# Mutating a nanobody against an Iodobacter DUF6869 domain-containing protein

Target sequence: MNQPPVISPELISAWIKIQHAGAESEIADQLWWAWEEVFFFSQKNPEHTFAFILATLREDSSNKIMANLSAGPLEDLIENFGESMIEKIEQEAKTNPLFASLLGGVWQGSTPDEIWSRVTAAWDRRGWDGLPDE

Starting nanobody (VHH) sequence: QVQLQESGGGVVGPGGSLRLACAFSGRDVTILYIAWFRQTPGEERDFVAAINLKGGSTSYGDFVEGRFTITRDNAKNTVNLQMNFLKPEDTADYYCAAIVRRRPYGPYYYWGQGTQVTVSS

Co-folded model of the target and the binder:
């Protein structure tokens, strides 16, 4: 009960399928509940969002998933909950090279400068400089 | 594309009410949700409320505590946010956003210009 949130394997699998199939596919339409769930907890529940990002990254670290995790729930997490989550983000980036790389795909958006400077200090952007425009 | 225009902001005393409106239009794109966010300079963005344009389901940020109601005007492309029992901490710029299914990556937001709400003591 005091452990990190456990994320449903069904949610992770469904969300990943949406990203690979494409947003206008029949698969995305049928699995829309998964997109909705991720979107809404990224606005309201930072611990759940963080757990989802890590679990999903362990399951699938392909370029498409990396791009969609960073531009979706990770960016939302930082914009909405950066102050409360920045220490966890920094610690994960130190010990998880995939997460440090994922962090490199985040845009500042509305993130306050104080938090943003810590994000940029923690990330590894080497993999992002040549990403294809998809 | 998607255009959004907020209105209804202003100055009100504590305990007062305001009604924000978001007029939206989109061509060649399906809008899934209209949402309200708020932000003050130097602070993080707060999720206020969202409404699903297909089924009408709603979601609210925890700080709302039943004080705000998001509704869609069926006769118009307009989403309203009724804000009751306003507190000084509700002071912020309020932004309407359209959430669309983006190609090829995650959710995509279209943002209005914002409308200021000030709750003065």
């Amino acid at each position: 009960m005091n452990q990190p949130p456990v994320i449903s394997p069904e949610l992770i699998s469904a969300w990943i399928k949406i990203q690979h199939a494409g947003a206008e596919s029949e698969i995305a339409d049928q699995l829309w509940w998964a997109w909705e769930e991720v979107f809404f907890f990224s606005q309201k529940n930072p611990e759940h969002t963080f757990a989802f990002i890590l679990a999903t990254l362990r399951e699938d670290s392909s370029n498409k998933i990396m791009a969609n995790l960073s531009a979706g729930p990770l960016e939302d997490l930082i914009e909405n909950f950066g102050e409360s989550m920045i220490e966890k983000i920094e610690q994960e980036a130190k010990t998880n090279p995939l997460f440090a790389s994922l962090l490199g795909g985040v845009w500042q958006g509305s993130t306050p400068d104080e938090i943003w400077s810590r994000v940029t200090a923690a990330w590894d952007r080497r993999g992002w400089d040549g990403l294809p425009d998809e | 594309q998607v255009q959004l225009q907020e209105s209804g902001g202003g100055v009100v005393g504590p305990g007062g009410s305001l009604r924000l409106a978001c007029a939206f239009s989109g061509r060649d794109v399906t809008i899934l949700y209209i949402a309200w966010f708020r932000q003050t300079p130097g602070e993080e963005r707060d999720f206020v409320a969202a409404i699903n344009l297909k089924g009408g389901s709603t979601s609210y940020g925890d700080f709302v505590e039943g004080r705000f109601t998001i509704t869609r005007d069926n006769a118009k492309n307009t989403v309203n946010l009724q804000m009751n029992f306003l507190k000084p901490e509700d002071t912020a710029d309020y932004y309407c956003a359209a959430i669309v299914r983006r190609r090829p990556y995650g959710p995509y937001y279209y943002w209005g210009q914002g409308t200021q709400v000030t709750v003065s003591s």

The site on this DUF6869 protein is mostly helical. Its aromatic residues Trp32, Trp35, Phe39 and Phe40 lie among acidic ones, including Asp29, Glu36, Asp76 and Glu79. The nanobody meets it with its framework and all three binding loops, CDR1 to CDR3. Numbering runs sequentially along each chain.

Every structure and outcome here is a computed prediction, with no laboratory measurement behind it. Each mutant is built on and compared with the baseline, the best design so far.

## 1. I99M

What is the expected effect of I99M on binding?

Prediction: Likely impaired. In CDR3, Ile99 rests against target Phe39. With methionine the complex cannot be placed reliably, so the baseline keeps isoleucine.

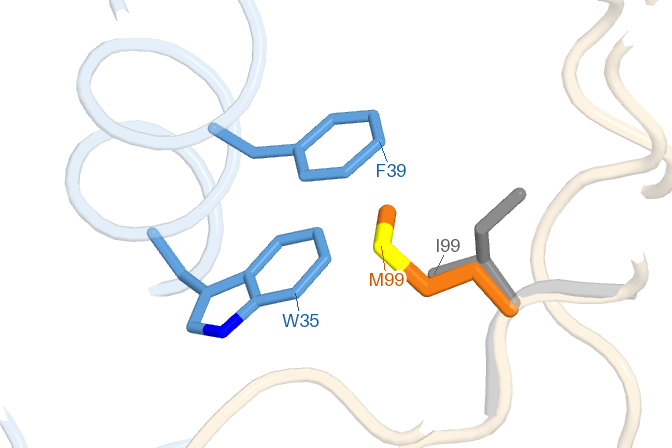
I99M overlaid on the baseline pose, with the old side chain gray, the new one orange, and target Trp35 and Phe39 blue. Here and below, any dashes link polar atoms that lie close in one sampled model; the discussion ignores those that don't recur across predictions.

## 2. I99L

Is I99L worth making for tighter binding?

Prediction: No, it probably binds worse. Leucine also leaves the binding geometry uncertain. Since both replacements are hydrophobic, isoleucine's particular shape, branched close to the backbone, may matter against target Phe39.

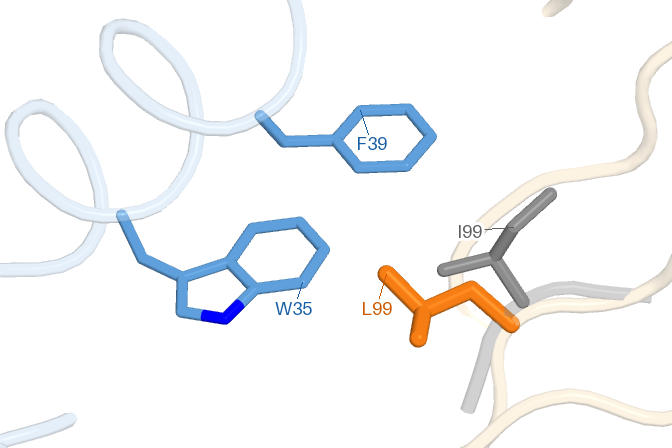
I99L overlaid on the baseline pose beside target Trp35 and Phe39.

## 3. Y33A+R101K+P104M

Where does Y33A+R101K+P104M stand against the baseline?

Prediction: Behind it. Tyr33 in CDR1 lies against target Trp35 and Phe40 and hydrogen-bonds to Glu36. In CDR3, Arg101 forms a salt bridge with target Asp29, while Pro104 only grazes the target. Losing the tyrosine ring is a plausible cost, but the mutant has no dependable structure and the mutations cannot be separated.

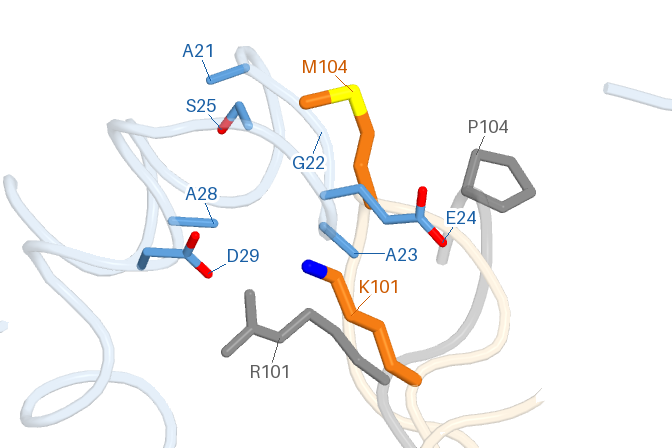
R101K and P104M overlaid on the baseline pose near target Ala23, Glu24 and Asp29.

## 4. R101Y+P107A

How is R101Y+P107A expected to affect binding?

Prediction: Likely much improved, making this the new baseline. In CDR3, Tyr101 stays against target Ala23 but gives up arginine's salt bridge to Asp29. Binder Ala107 reaches target Trp35, where proline had no lasting contact. Binder Tyr33 gains a hydrogen bond to target Trp32, although some framework contacts disappear. The loops may sit better on the aromatic surface, through either mutation or both.

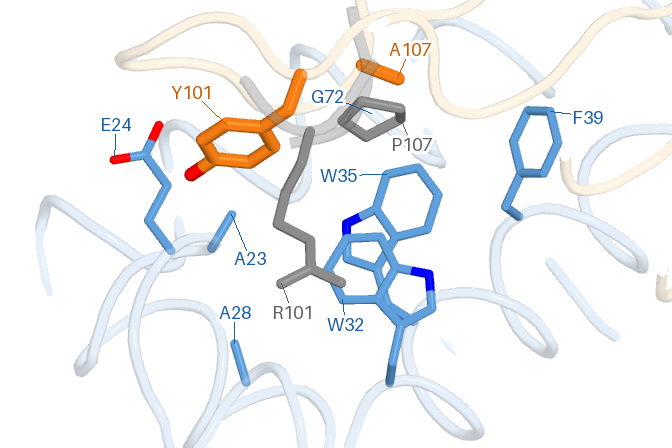
R101Y and P107A with target Ala23, Trp32 and Trp35.

## 5. Y109L

Would Y109L be worth synthesizing for higher affinity?

Prediction: No, binding is probably weaker. Leucine preserves this CDR3 position's contact with target Phe39 but cannot make tyrosine's hydrogen bonds to target Gln43 and Asp76. The mutant falls behind despite new packing on target Phe40, suggesting that this position needs polar bonds.

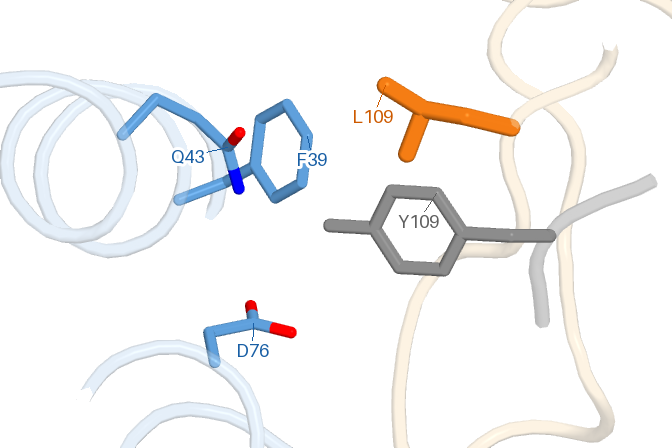
Y109L with target Phe39, Gln43 and Asp76.

## 6. Y108R

How does Y108R rank beside the baseline?

Prediction: Far behind. Tyr108 in CDR3 has no persistent target partner, and the arginine mutant yields no trustworthy arrangement. The contacts do not explain the drop.

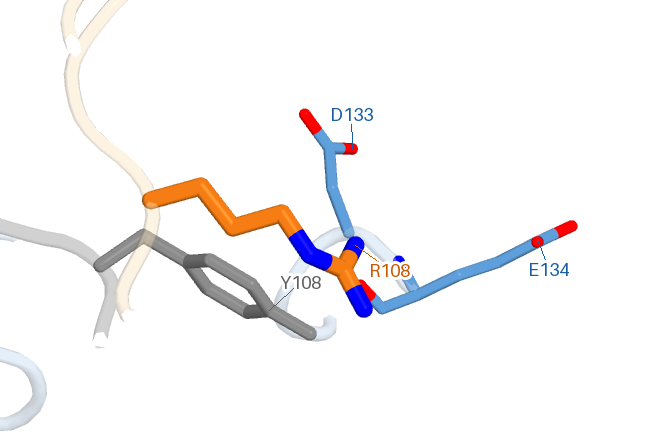
Y108R overlaid on the baseline pose near target Asp133 and Glu134.

## 7. G55R+R102K+Y109R

What should G55R+R102K+Y109R do to binding?

Prediction: Likely improve it, and all three mutations carry forward. In CDR2, Arg55 pairs with target Asp29 and lies against Trp32, contacts glycine lacked. Binder Arg109 gives up packing on target Phe39, keeps the hydrogen bond to Gln43, and adds one to Asn80 and a salt bridge to Glu79. Binder position 102 stays out of steady contact. Both arginines suit their acidic surroundings, though neither is tested alone.

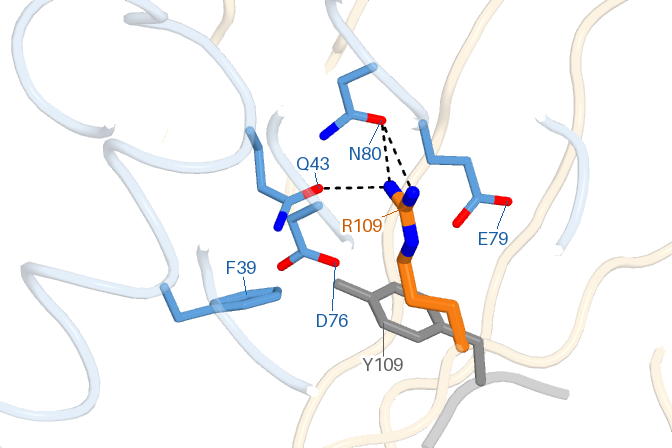
Y109R with target Gln43, Asp76, Glu79 and Asn80.

## 8. S59M

If the goal is tighter binding, is S59M worth making?

Prediction: No, it probably binds much worse. Ser59 in CDR2 touches target Phe40 and hydrogen-bonds to Lys44. Methionine reaches target Phe39 as well, but Lys44 loses its bonds to both this position and the backbone of binder Tyr60. Methionine's packing may be too poor a replacement.

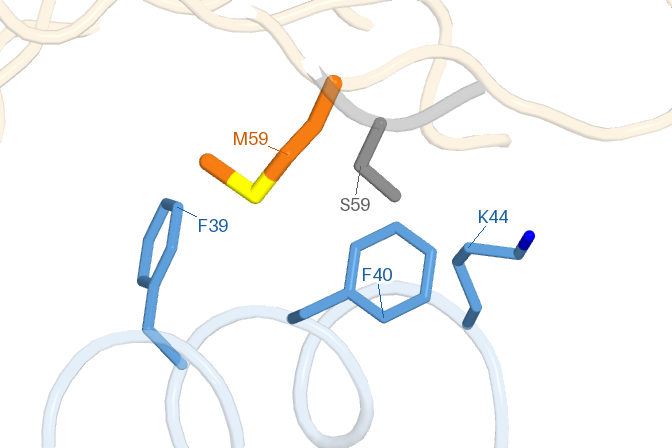
S59M with target Phe39, Phe40 and Lys44.

## 9. Y108D

Where does Y108D place relative to the baseline?

Prediction: Far behind. Neither residue holds a steady target contact, so the contacts offer no explanation. Negative charge near an acidic target is one possible cost.

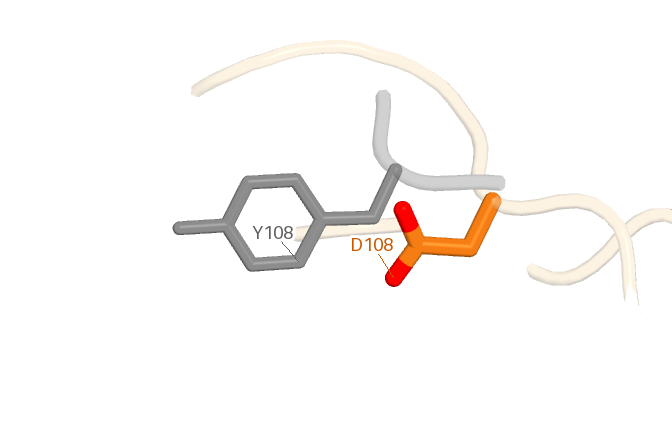
Y108D, with no target residue close enough to draw.

## 10. S57F+S59W+A107M

What binding outcome is expected for S57F+S59W+A107M?

Prediction: Likely severely impaired. In CDR2, Ser57 and Ser59 hydrogen-bond to target Glu36 and Lys44 respectively, while binder Ala107 fits against target Trp35. Enlarging all three may crowd the interface, but no reliable structure is available to confirm that.

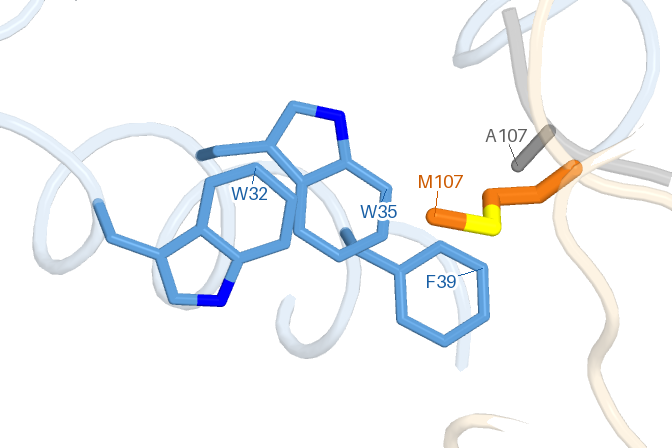
A107M with target Trp32, Trp35 and Phe39.

## 11. R103V+P104E+Y108R

Does R103V+P104E+Y108R merit synthesis for stronger binding?

Prediction: Yes, it likely binds better, and it becomes the baseline. CDR3 positions 103 and 104 lose only glancing contacts. Binder Arg108, unlike the tyrosine, settles against target Ala71 and Trp107, forms a salt bridge with Glu75 and hydrogen-bonds to the Gly105 backbone. Y108R alone fares badly on an earlier baseline, so its value seems to depend on its new neighbors or on the mutations adopted in between.

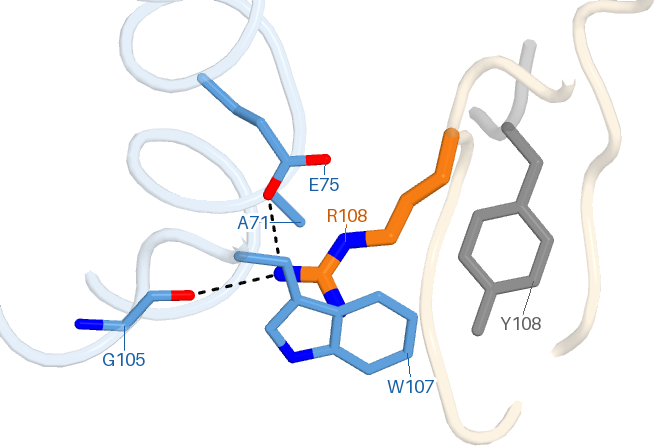
Y108R with target Ala71, Glu75, Gly105 and Trp107.

## 12. Y101E+Y105W+R109H

How does Y101E+Y105W+R109H compare with the baseline?

Prediction: It trails by a wide margin. Binder Glu101 trades packing on target Ala23 for a like charge beside Glu24. Binder His109 keeps the bond to target Gln43 but loses the salt bridges to Asp76 and Glu79, while binder position 105 loses a faint contact. Binder Arg108 also parts from target Glu75. Together these suggest a poorer charge match.

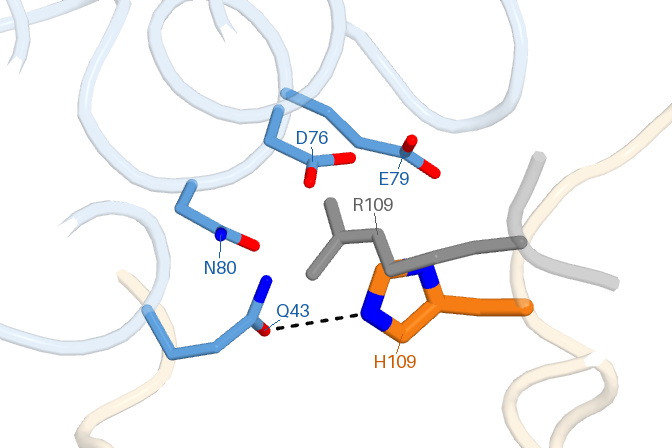
R109H with target Gln43, Asp76, Glu79 and Asn80.

## 13. Y33W+I99Y+A107F

How should binding respond to Y33W+I99Y+A107F?

Prediction: It likely weakens greatly. Binder Trp33 lacks tyrosine's hydrogen bonds to target Trp32 and Glu36. Binder Tyr99 adds a bond to target Gln43, while binder Phe107 touches target Gly72 instead of Trp35. The larger rings may disturb an already close fit.

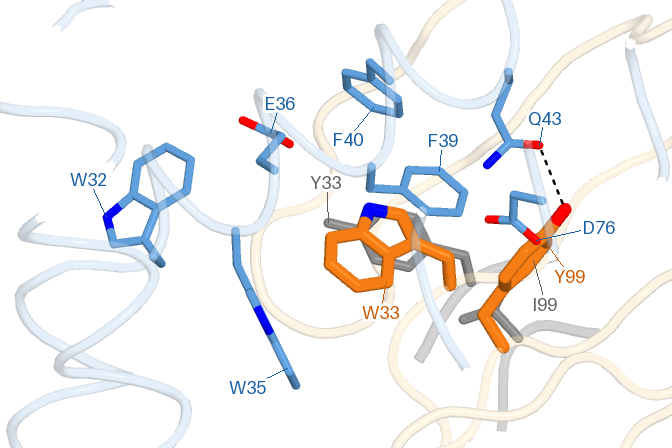
Y33W and I99Y with target Trp32, Trp35, Glu36, Phe39 and Gln43.

## 14. S59L

Is S59L worth synthesizing for a tighter complex?

Prediction: Yes, it probably binds better, and it joins the baseline. Leucine gives up serine's bond to target Lys44 but packs across Glu36, Phe39 and Phe40. Binder Phe47 also gains contact with target Phe40. Methionine loses the same Lys44 bond and fares badly, so leucine's branched shape may make the difference, though the baselines differ too.

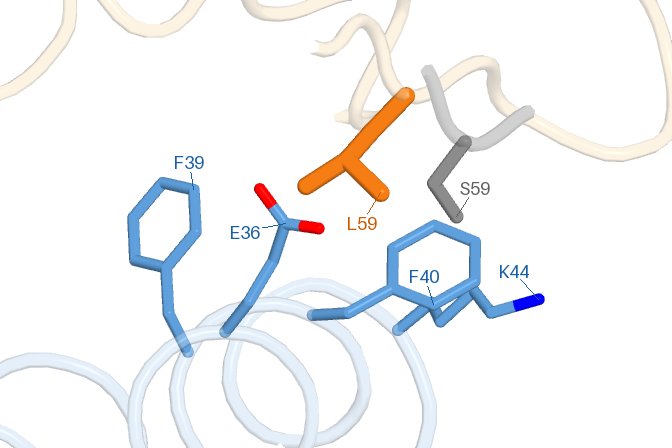
S59L with target Glu36, Phe39, Phe40 and Lys44.

## 15. G106Q

Where does G106Q stand in binding the target?

Prediction: Far behind the baseline. This CDR3 position keeps its backbone bond to target Asn68 and now touches Ala71. However, binder Tyr101, Val103 and Tyr105 lose contacts with target Glu24, Lys64 and Ala71 respectively. Glycine may permit a loop shape that serves its neighbors.

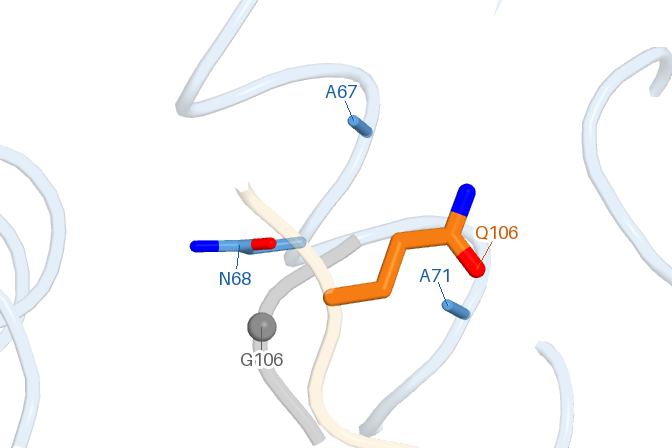
G106Q with target Ala67, Asn68 and Ala71.

## 16. R55W+S57N

What is the expected binding outcome of R55W+S57N?

Prediction: Likely comparable to the baseline, which stays unchanged. Binder Trp55 lies against target Asp29 and Trp32 without arginine's salt bridge, and binder Asn57 preserves the hydrogen bond to target Glu36. Packing may make up for the lost charge pair.

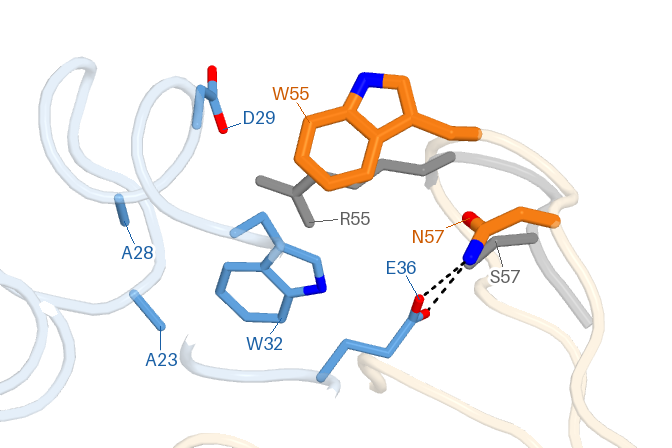
R55W and S57N with target Asp29, Trp32 and Glu36.

## 17. S57R+L59N+G106A

Would making S57R+L59N+G106A pay off in affinity?

Prediction: No, it probably binds far worse. Binder Arg57 turns a hydrogen bond with target Glu36 into a salt bridge, and binder Ala106 keeps the backbone bond to target Asn68. Binder Asn59 recovers the bond to target Lys44 but loses packing on Glu36 and Phe39. Lost packing or a stiffer CDR3 could outweigh the polar gains.

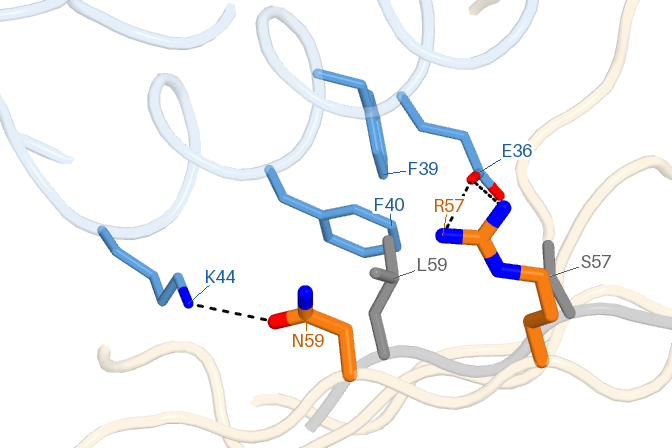
L59N and S57R with target Glu36, Phe39, Phe40 and Lys44.

## 18. K54Q+Y101S

Where does K54Q+Y101S rank against the baseline?

Prediction: Far behind. Lys54 in CDR2 pairs with target Asp29, and binder Tyr101 covers target Gly22, Ala23 and Glu24. Neither replacement holds on to the target, and either loss could contribute.

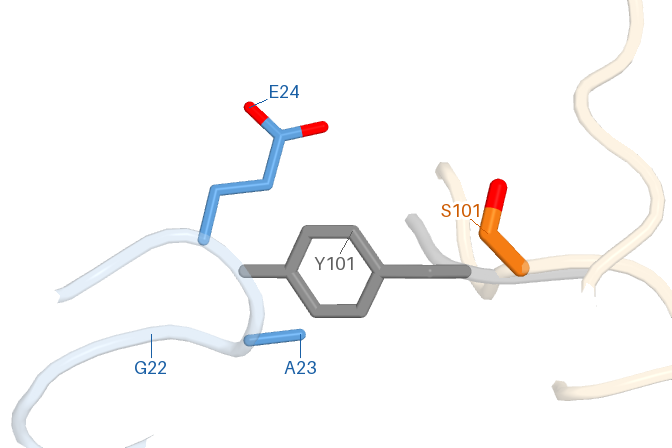
Y101S with target Gly22, Ala23 and Glu24.

## The resulting design

Mutant 14 is the overall best and is predicted to bind far better than the start. It carries G55R+S59L+R101Y+R102K+R103V+P104E+P107A+Y108R+Y109R.

Final sequence: QVQLQESGGGVVGPGGSLRLACAFSGRDVTILYIAWFRQTPGEERDFVAAINLKRGSTLYGDFVEGRFTITRDNAKNTVNLQMNFLKPEDTADYYCAAIVYKVEYGARRYWGQGTQVTVSS

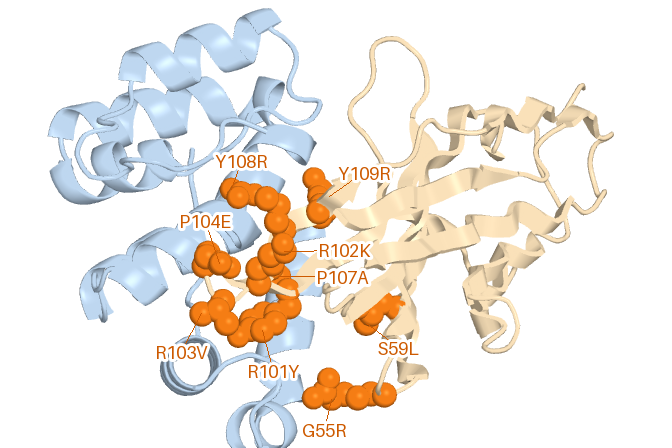
The final complex, with the target pale blue, the binder pale orange and the mutated side chains as orange spheres.

## What this target wants

The predictions favor closely fitted packing over target Trp32, Trp35, Phe39 and Phe40. The binder supplies it through Tyr33, which also makes hydrogen bonds, branched hydrophobic residues at 32, 59 and 99, and a small Ala107. Binder Tyr101 adds a ring against the target loop around Ala23.

Around that core, they favor positive side chains that reach acidic partners: binder Lys54 and Arg55 for target Asp29, Arg109 for target Asp76 and Glu79, and, in a suitable loop context, Arg108 for target Glu75. Tryptophan at binder position 55 is tolerated together with asparagine at 57, which preserves a hydrogen bond.

They disfavor replacing binder Ile99 or Gly106, placing methionine at 59 or leucine at 109, and enlarging several core residues at once. Mutants with an acidic residue at binder position 101 or 108 also fare poorly. Many of these preferences come from combined mutations, so they apply most safely in the context of this design.